Designing an antibody Fv against the KH domain of ribosomal protein uS3

The target is the KH type-2 domain of small ribosomal subunit protein uS3 from Rickettsia bellii. All structures here are computed, and each verdict on binding is a prediction from scoring a modeled interface, not a measurement.

Target sequence: IRELVNKSFTQAQVSRILIERPSNKSIIININAKKPNIIIGKNGSEIDKLKKAIEKMTSLSEVYINIHEVR

Starting design: VH: EVQLVESGGGLVKPGGSLRLSCAASGFTFSINYMHWVRQTPEKRLEWVATIDPSGSETYFPDSVKGRFTISRDNAKNSLYLQMNSLRAEDTAVYYCARGGPGMNNPRYFYLDVWGQGTTVTVSS VL: DIVMTQTPLSLSVTPGQPASISCKSSQRLLDDFGVNLLNWYLQKPGQSPQLLIYYASNRDSGVPDRFSGSGSGTDFTLKISRVEAEDVGVYYCMQTVQLPATFGGGTKVEIK

Backbone model:
Amino acid sequence: IRELVNKSFTQAQVSRILIERPSNKSIIININAKKPNIIIGKNGSEIDKLKKAIEKMTSLSEVYINIHEVR
Amino acid sequence: EVQLVESGGGLVKPGGSLRLSCAASGFTFSINYMHWVRQTPEKRLEWVATIDPSGSETYFPDSVKGRFTISRDNAKNSLYLQMNSLRAEDTAVYYCARGGPGMNNPRYFYLDVWGQGTTVTVSS
Amino acid sequence: DIVMTQTPLSLSVTPGQPASISCKSSQRLLDDFGVNLLNWYLQKPGQSPQLLIYYASNRDSGVPDRFSGSGSGTDFTLKISRVEAEDVGVYYCMQTVQLPATFGGGTKVEIK
């Protein structure tokens, strides 16, 4: 997951990735980035693609991605 | 199966109080923003309240602020709406709704699961 | 408060024909990150509302691809490419860019 995010969004200047497992069917990906718009994409198009990629990779039904802007 | 089930609606006189409950199942309740939305007899939808996953941040429109309180019990997978000083204009079907995954900002919510609703009637 | 205006108020459609619903906001719904904070819901007769489209153009899981959302800023459209009997109900748009979140007045879609 860390490799996927870092490879996909190098221009976003990601500084931190925190991964949490609140339950056996859920995962939370917390991403700190200077340019969150690159990870989010137009109308959330890029973050939806990332969510789907993580769903496929992990086979988890509850994938949540939180983006935090860092200055 | 993801479900939200509201309860606690009924008939109450103006100035009275009522507490609504919402039982959640089939998903990890503790990580979602949760909301209350009401539908008036004229079929207008009105946002009523939002609470963050931890229960520490709450949000209300001016029409109910100071009269309504939203709370949650993550150990019981339950959401609550305490309604005080009820008025005739509070008559509505009250829906419990789950916020979709988003950034740590309540302005990115979309209501991806709704309960069946519970009816509140405020009348003399 | 942001006023959400839907047109038409009602729409009667022959099965298999397209339908289009407009939602206009009194202020821009596009945020600083390029997200239009505009969602669409359908309330079928006797049911609770259900999510159709989030962030102007994204279909929720399980929503048929005959539904599409478009628009940006203040002007948004929901299109149904071929209306089916199960699409009957009231369609609502909602903005969340500014609290209080506000809904449009609804558009009733019926079959001729």

The binder's heavy and light chains carry the prefixes H: and L:, and target residues have none. Numbering is sequential along each chain.

At the start, H:T28 hydrogen-bonds to S23 and E62, while H:I31 rests on P22, I28 and Y64. In CDR-H3, H:P101 meets Y64 and H:M103 covers I40 and I67. The light chain sets L:F33 against the helix residues P36, N37 and I40, surrounds the loop residue N43, and hydrogen-bonds to D48 through H:Y54. Each round edits the parent, the best design so far.

1. Problem: H:D52 has no steady target contact, H:N104 hydrogen-bonds to H68, and L:F33 lies against P36, N37, I40 and E69. What do H:D52N, H:N104I and L:F33Y do? Solution: Computed binding goes up sharply, and this becomes the parent. L:Y33 keeps the ring's contacts and adds a hydrogen bond to E69, H:I104 only grazes I67, H:N52 stays unengaged, and H:M103 gains I47. Pairing a hydroxyl with a carboxylate plausibly helps, though no edit is isolated.

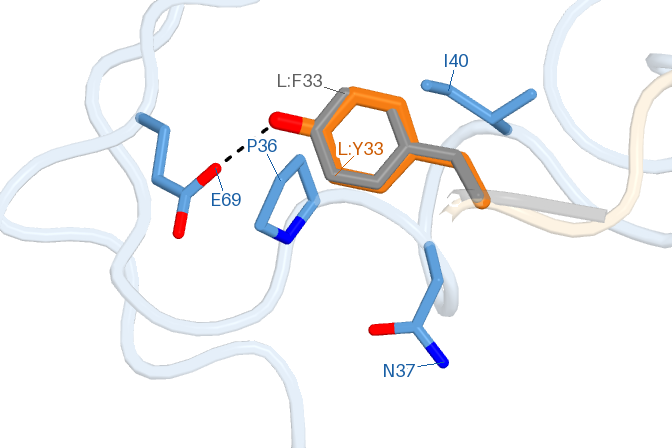
L:F33Y beside P36, N37, I40 and E69, with the old side chain gray, the new one orange and target residues blue. In every panel, a dashed line is a polar contact in that particular model; the discussion ignores those that don't recur across predictions.

2. Problem: H:M103 touches I47, L:Y33 spans P36, N37, I40 and E69, and L:V35 touches N43. How do H:M103L, L:Y33I and L:V35I fare? Solution: The variant scores far below the parent. It cannot be placed reliably, perhaps because isoleucine supplies neither tyrosine's flat ring nor its hydroxyl.

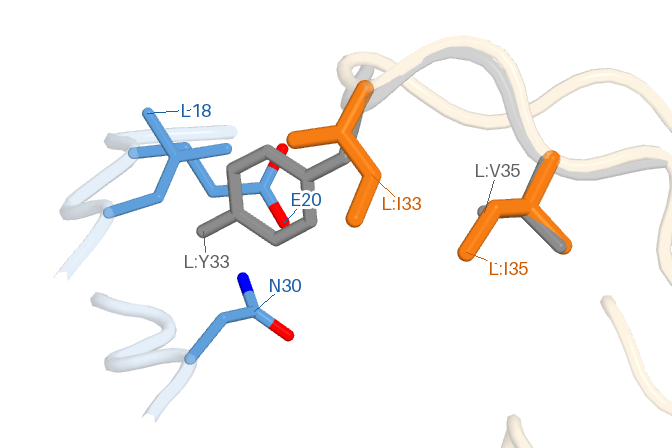
L:Y33I and L:V35I with L18, E20 and N30, the parent overlaid on the new pose.

3. Problem: H:T28 hydrogen-bonds to S23 and E62, and H:G102 skims Y64, I65 and N66. What follows from H:T28Q and H:G102R? Solution: The pair is predicted to be strongly deleterious and is dropped. The pose is uncertain. Glutamine may be too long to reproduce threonine's bonds, or arginine's charge may be hard to bury.

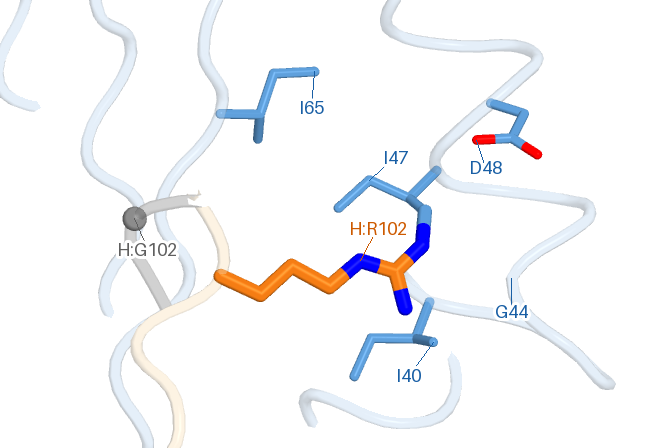
H:G102R with I40, G44, I47, D48 and I65, the parent overlaid on the new pose.

4. Problem: H:F27 brushes K25 and E62, H:T28 bonds to S23 and E62, and L:S57 bonds to N43. What about H:F27N, H:T28E and L:S57L? Solution: Computed binding goes down steeply, so the parent stays. No dependable pose emerges, but a glutamate beside E62 could repel it.

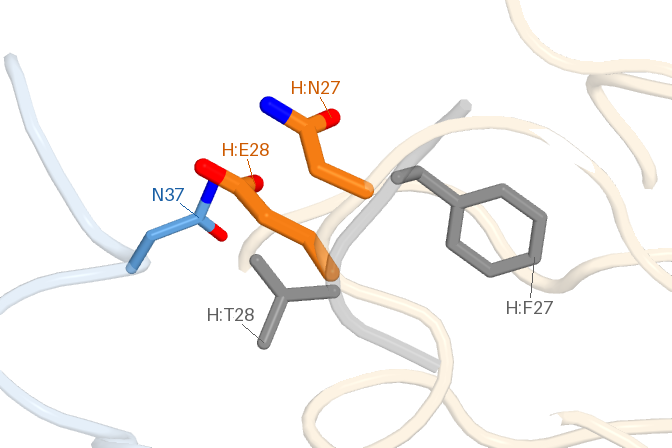
H:T28E and H:F27N with N37, the parent overlaid on the new pose.

5. Problem: The H:G26 backbone hydrogen-bonds to K25, while L:Y33 covers the helix and bonds to E69. How do H:G26E and L:Y33T compare? Solution: They are far inferior by the score and are discarded. The new contacts are uncertain, though threonine is probably too short to bridge the helix and E69.

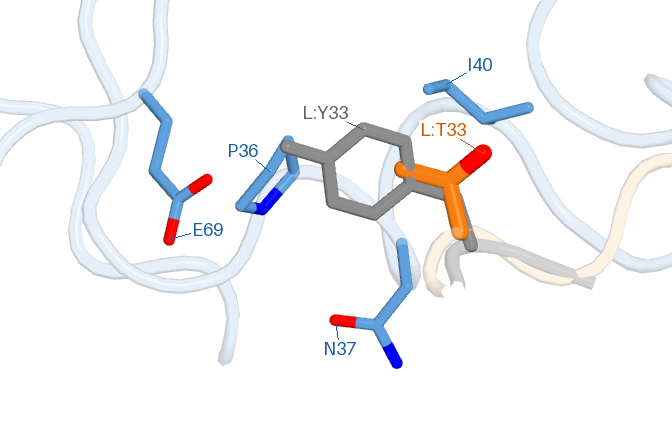
L:Y33T with P36, N37, I40 and E69.

6. Problem: H:F27 lightly contacts K25 and E62, and L:G34 pairs backbone to backbone with N43. What do H:F27H and L:G34E bring? Solution: They are expected to reduce affinity, and the parent stands. Both positions keep their contacts, H:G102 gains a backbone bond with I65, and H:M103 reaches D48 and K51. However, packing is lost between H:I31 and I28, H:N32 and Y64, and H:Y54's light-chain namesake, L:Y54, and D48. These indirect losses may outweigh the gains.

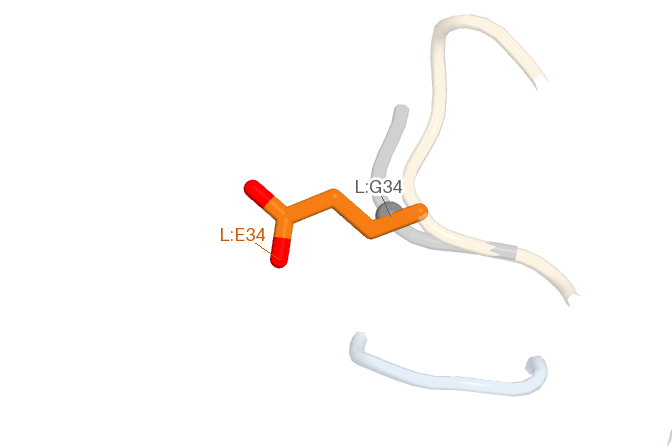
L:G34E, with no target residue near enough to draw.

7. Problem: H:P101 grazes Y64, and L:V35 leans on N43. What happens with H:P101M and L:V35N? Solution: The design scores far below the parent and has no trustworthy placement. Losing proline's rigidity may loosen CDR-H3, although the valine edit could equally be responsible.

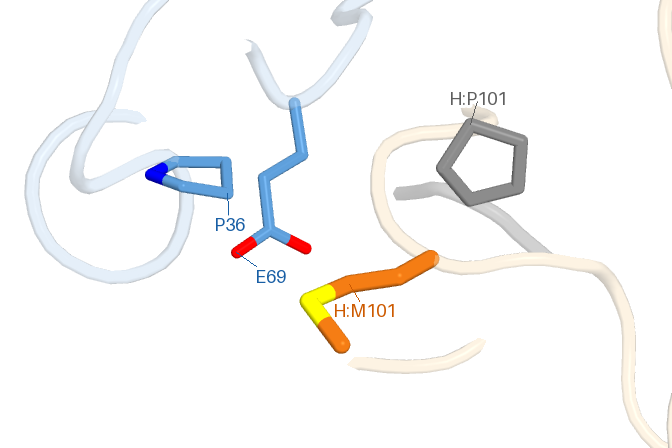
H:P101M with P36 and E69, the parent overlaid on the new pose.

8. Problem: H:T28 bonds to S23 and E62, and H:I104 just reaches I67. What results from H:T28Y and H:I104S? Solution: A large loss of affinity is expected, and neither edit is kept. With the pose unresolved, one guess is that tyrosine holds its hydroxyl too far out to replace threonine's.

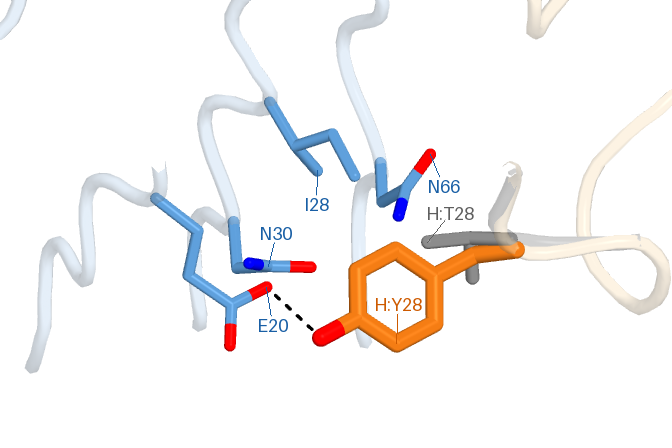
H:T28Y with E20, I28, N30 and N66, the parent overlaid on the new pose.

9. Problem: L:Y33 contacts P36, N37, I40 and E69, and L:V35 contacts N43. How do L:Y33N and L:V35N perform? Solution: The parent is far superior by the score. The variant finds no convincing pose, possibly because small amides remove nonpolar surface that CDR-L1 uses for packing.

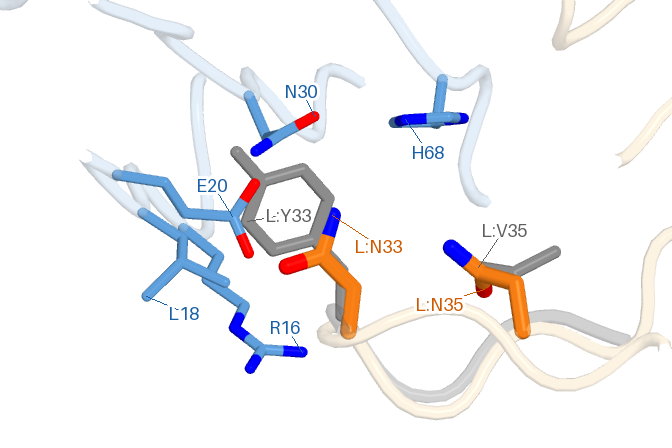
L:Y33N and L:V35N with R16, L18, E20, N30 and H68, the parent overlaid on the new pose.

10. Problem: H:G102 skims Y64, I65 and N66, while L:Y33 links the helix to E69. What is the effect of H:G102F with L:Y33I? Solution: Computed binding falls heavily, leaving the parent in place. The pose is unreliable. L:Y33I, shared with round 2, is a suspect, but the added phenylalanine cannot be judged separately.

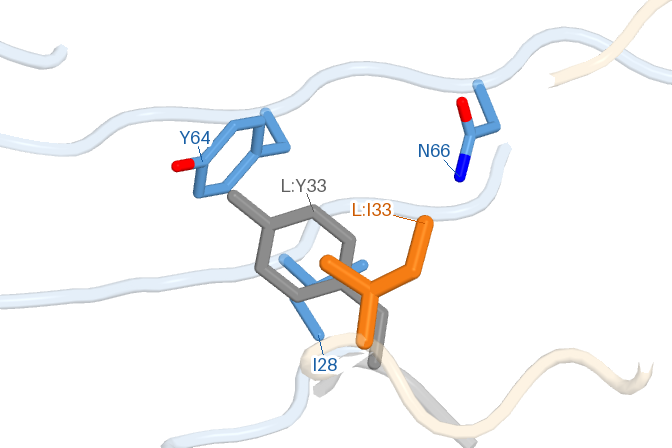
L:Y33I with I28, Y64 and N66, the parent overlaid on the new pose.

11. Problem: H:F27 brushes K25 and E62, H:I104 grazes I67, and L:S57 bonds to N43. What comes of H:F27K, H:I104Y and L:S57W? Solution: The set is predicted to be highly deleterious and is dropped. The contacts are too uncertain to explain why, though tryptophan might crowd N43.

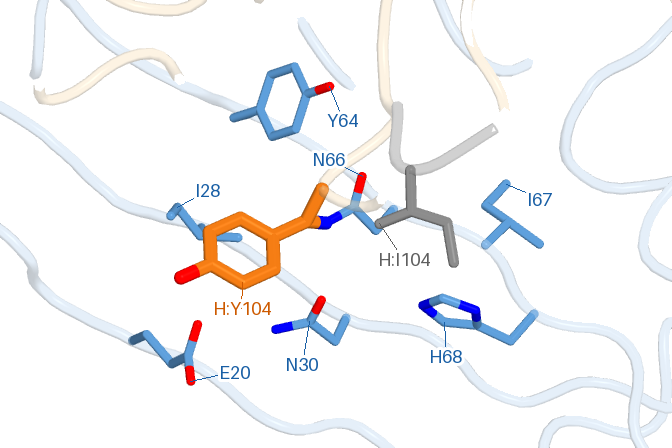
H:I104Y with E20, I28, N30, Y64, N66, I67 and H68.

12. Problem: H:N32 touches and hydrogen-bonds to Y64, H:G102 skims that same strand, and L:Y33 holds the helix and E69. How do H:N32K, H:G102F and L:Y33I score? Solution: They score far below the parent, without a credible pose. Losing the tyrosine is again a plausible but unisolated cause.

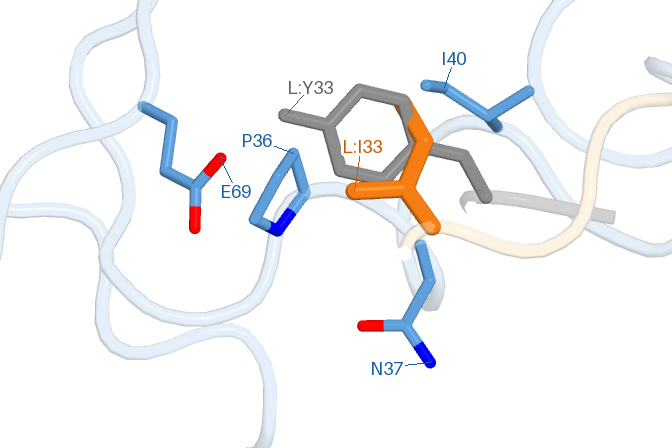
L:Y33I with P36, N37, I40 and E69.

13. Problem: H:T28 bonds to S23 and E62, and H:G102 lightly contacts Y64, I65 and N66. What do H:T28S and H:G102F do? Solution: They are predicted to be beneficial and give a new parent. H:S28 keeps the E62 bonds but loses S23, and H:F102 nestles against I47, D48, K51 and I65. H:P101 and H:M103 gain backbone bonds with I65, and H:M103 trades I47 for N66. The bonds from H:G26 to K25 and L:S57 to N43 disappear. The ring probably anchors CDR-H3 between helix and strand, which suggests that its companion edits were the trouble in rounds 10 and 12.

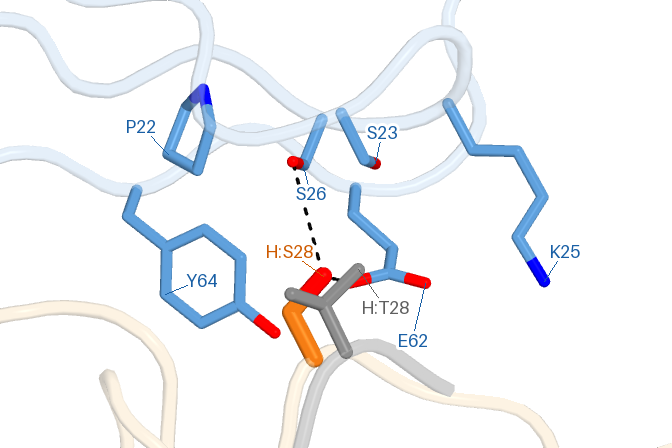
H:T28S with P22, S23, K25, S26, E62 and Y64.

14. Problem: H:I31 rests on I28 and Y64, and H:N32 touches and bonds to Y64. What follows from H:I31L and H:N32R? Solution: The variant scores above the parent and replaces it. H:L31 adds P22 to the existing contacts, so leucine's shape may fit this nonpolar patch better. H:R32 keeps asparagine's contacts, which leaves its contribution unclear.

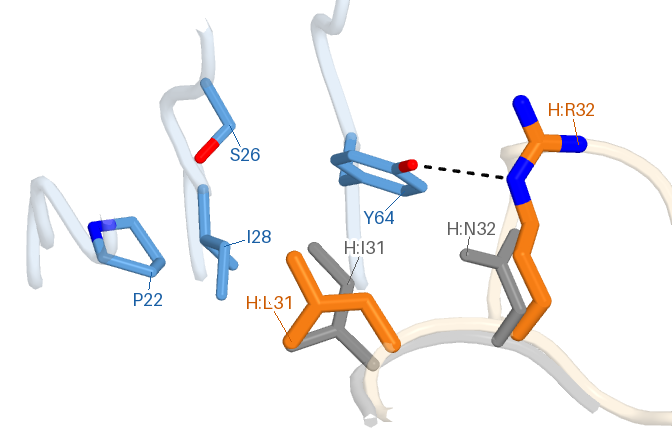
H:I31L and H:N32R with P22, S26, I28 and Y64.

15. Problem: H:F102 contacts I47, D48, K51 and I65, H:I104 now covers I40 and I67, and L:Y33 spans P36, N37, I40 and E69. How do H:F102Y, H:I104Y and L:Y33T fare? Solution: Computed binding goes down, and the parent stays. H:Y102 adds a bond to D48, and H:Y104 takes over the P36 contact and E69 bond. L:T33 retains only N37 and I40, and H:R32 loses its bond to Y64. The new tyrosines seem to compensate only partly.

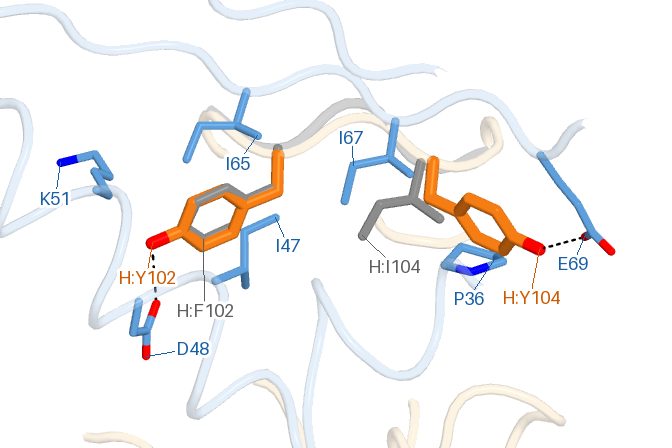
H:F102Y and H:I104Y with P36, I47, D48, K51, I65, I67 and E69.

The best design comes from round 14 and carries H:T28S, H:I31L, H:N32R, H:D52N, H:G102F, H:N104I and L:F33Y. It scores far above the start, and its predicted interface is moderately confident.

Final design: VH: EVQLVESGGGLVKPGGSLRLSCAASGFSFSLRYMHWVRQTPEKRLEWVATINPSGSETYFPDSVKGRFTISRDNAKNSLYLQMNSLRAEDTAVYYCARGGPFMINPRYFYLDVWGQGTTVTVSS VL: DIVMTQTPLSLSVTPGQPASISCKSSQRLLDDYGVNLLNWYLQKPGQSPQLLIYYASNRDSGVPDRFSGSGSGTDFTLKISRVEAEDVGVYYCMQTVQLPATFGGGTKVEIK

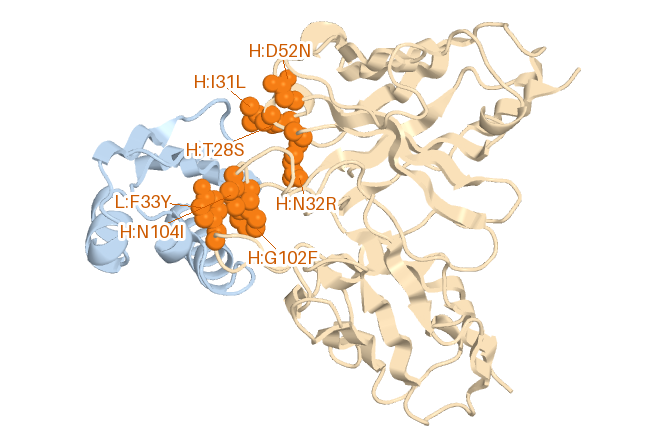
The final complex, with the target pale blue, the binder pale orange and side chains that differ from the start as orange spheres.

Against this target, the predictions favor tyrosine at L:33, covering P36, N37 and I40 while bonding to E69. They favor phenylalanine at H:102 against I47 and I65, a nonpolar H:104 over I40 and I67, and CDR-H3 backbone pairing with I65 and I67. In CDR-H1 they favor a small hydroxyl side chain at H:28 for E62, leucine at H:31 for P22, I28 and Y64, and a hydrogen-bonding partner for Y64 at H:32. The best model also retains L:G34, L:V35, L:N36, L:Y55 and L:N58 around N43, and L:Y54 on D48. Since edits always come in groups, the warnings are tentative: avoid nonaromatic residues at L:33, long or bulky ones at H:28, and replacing H:F27, H:P101, L:V35 or L:S57.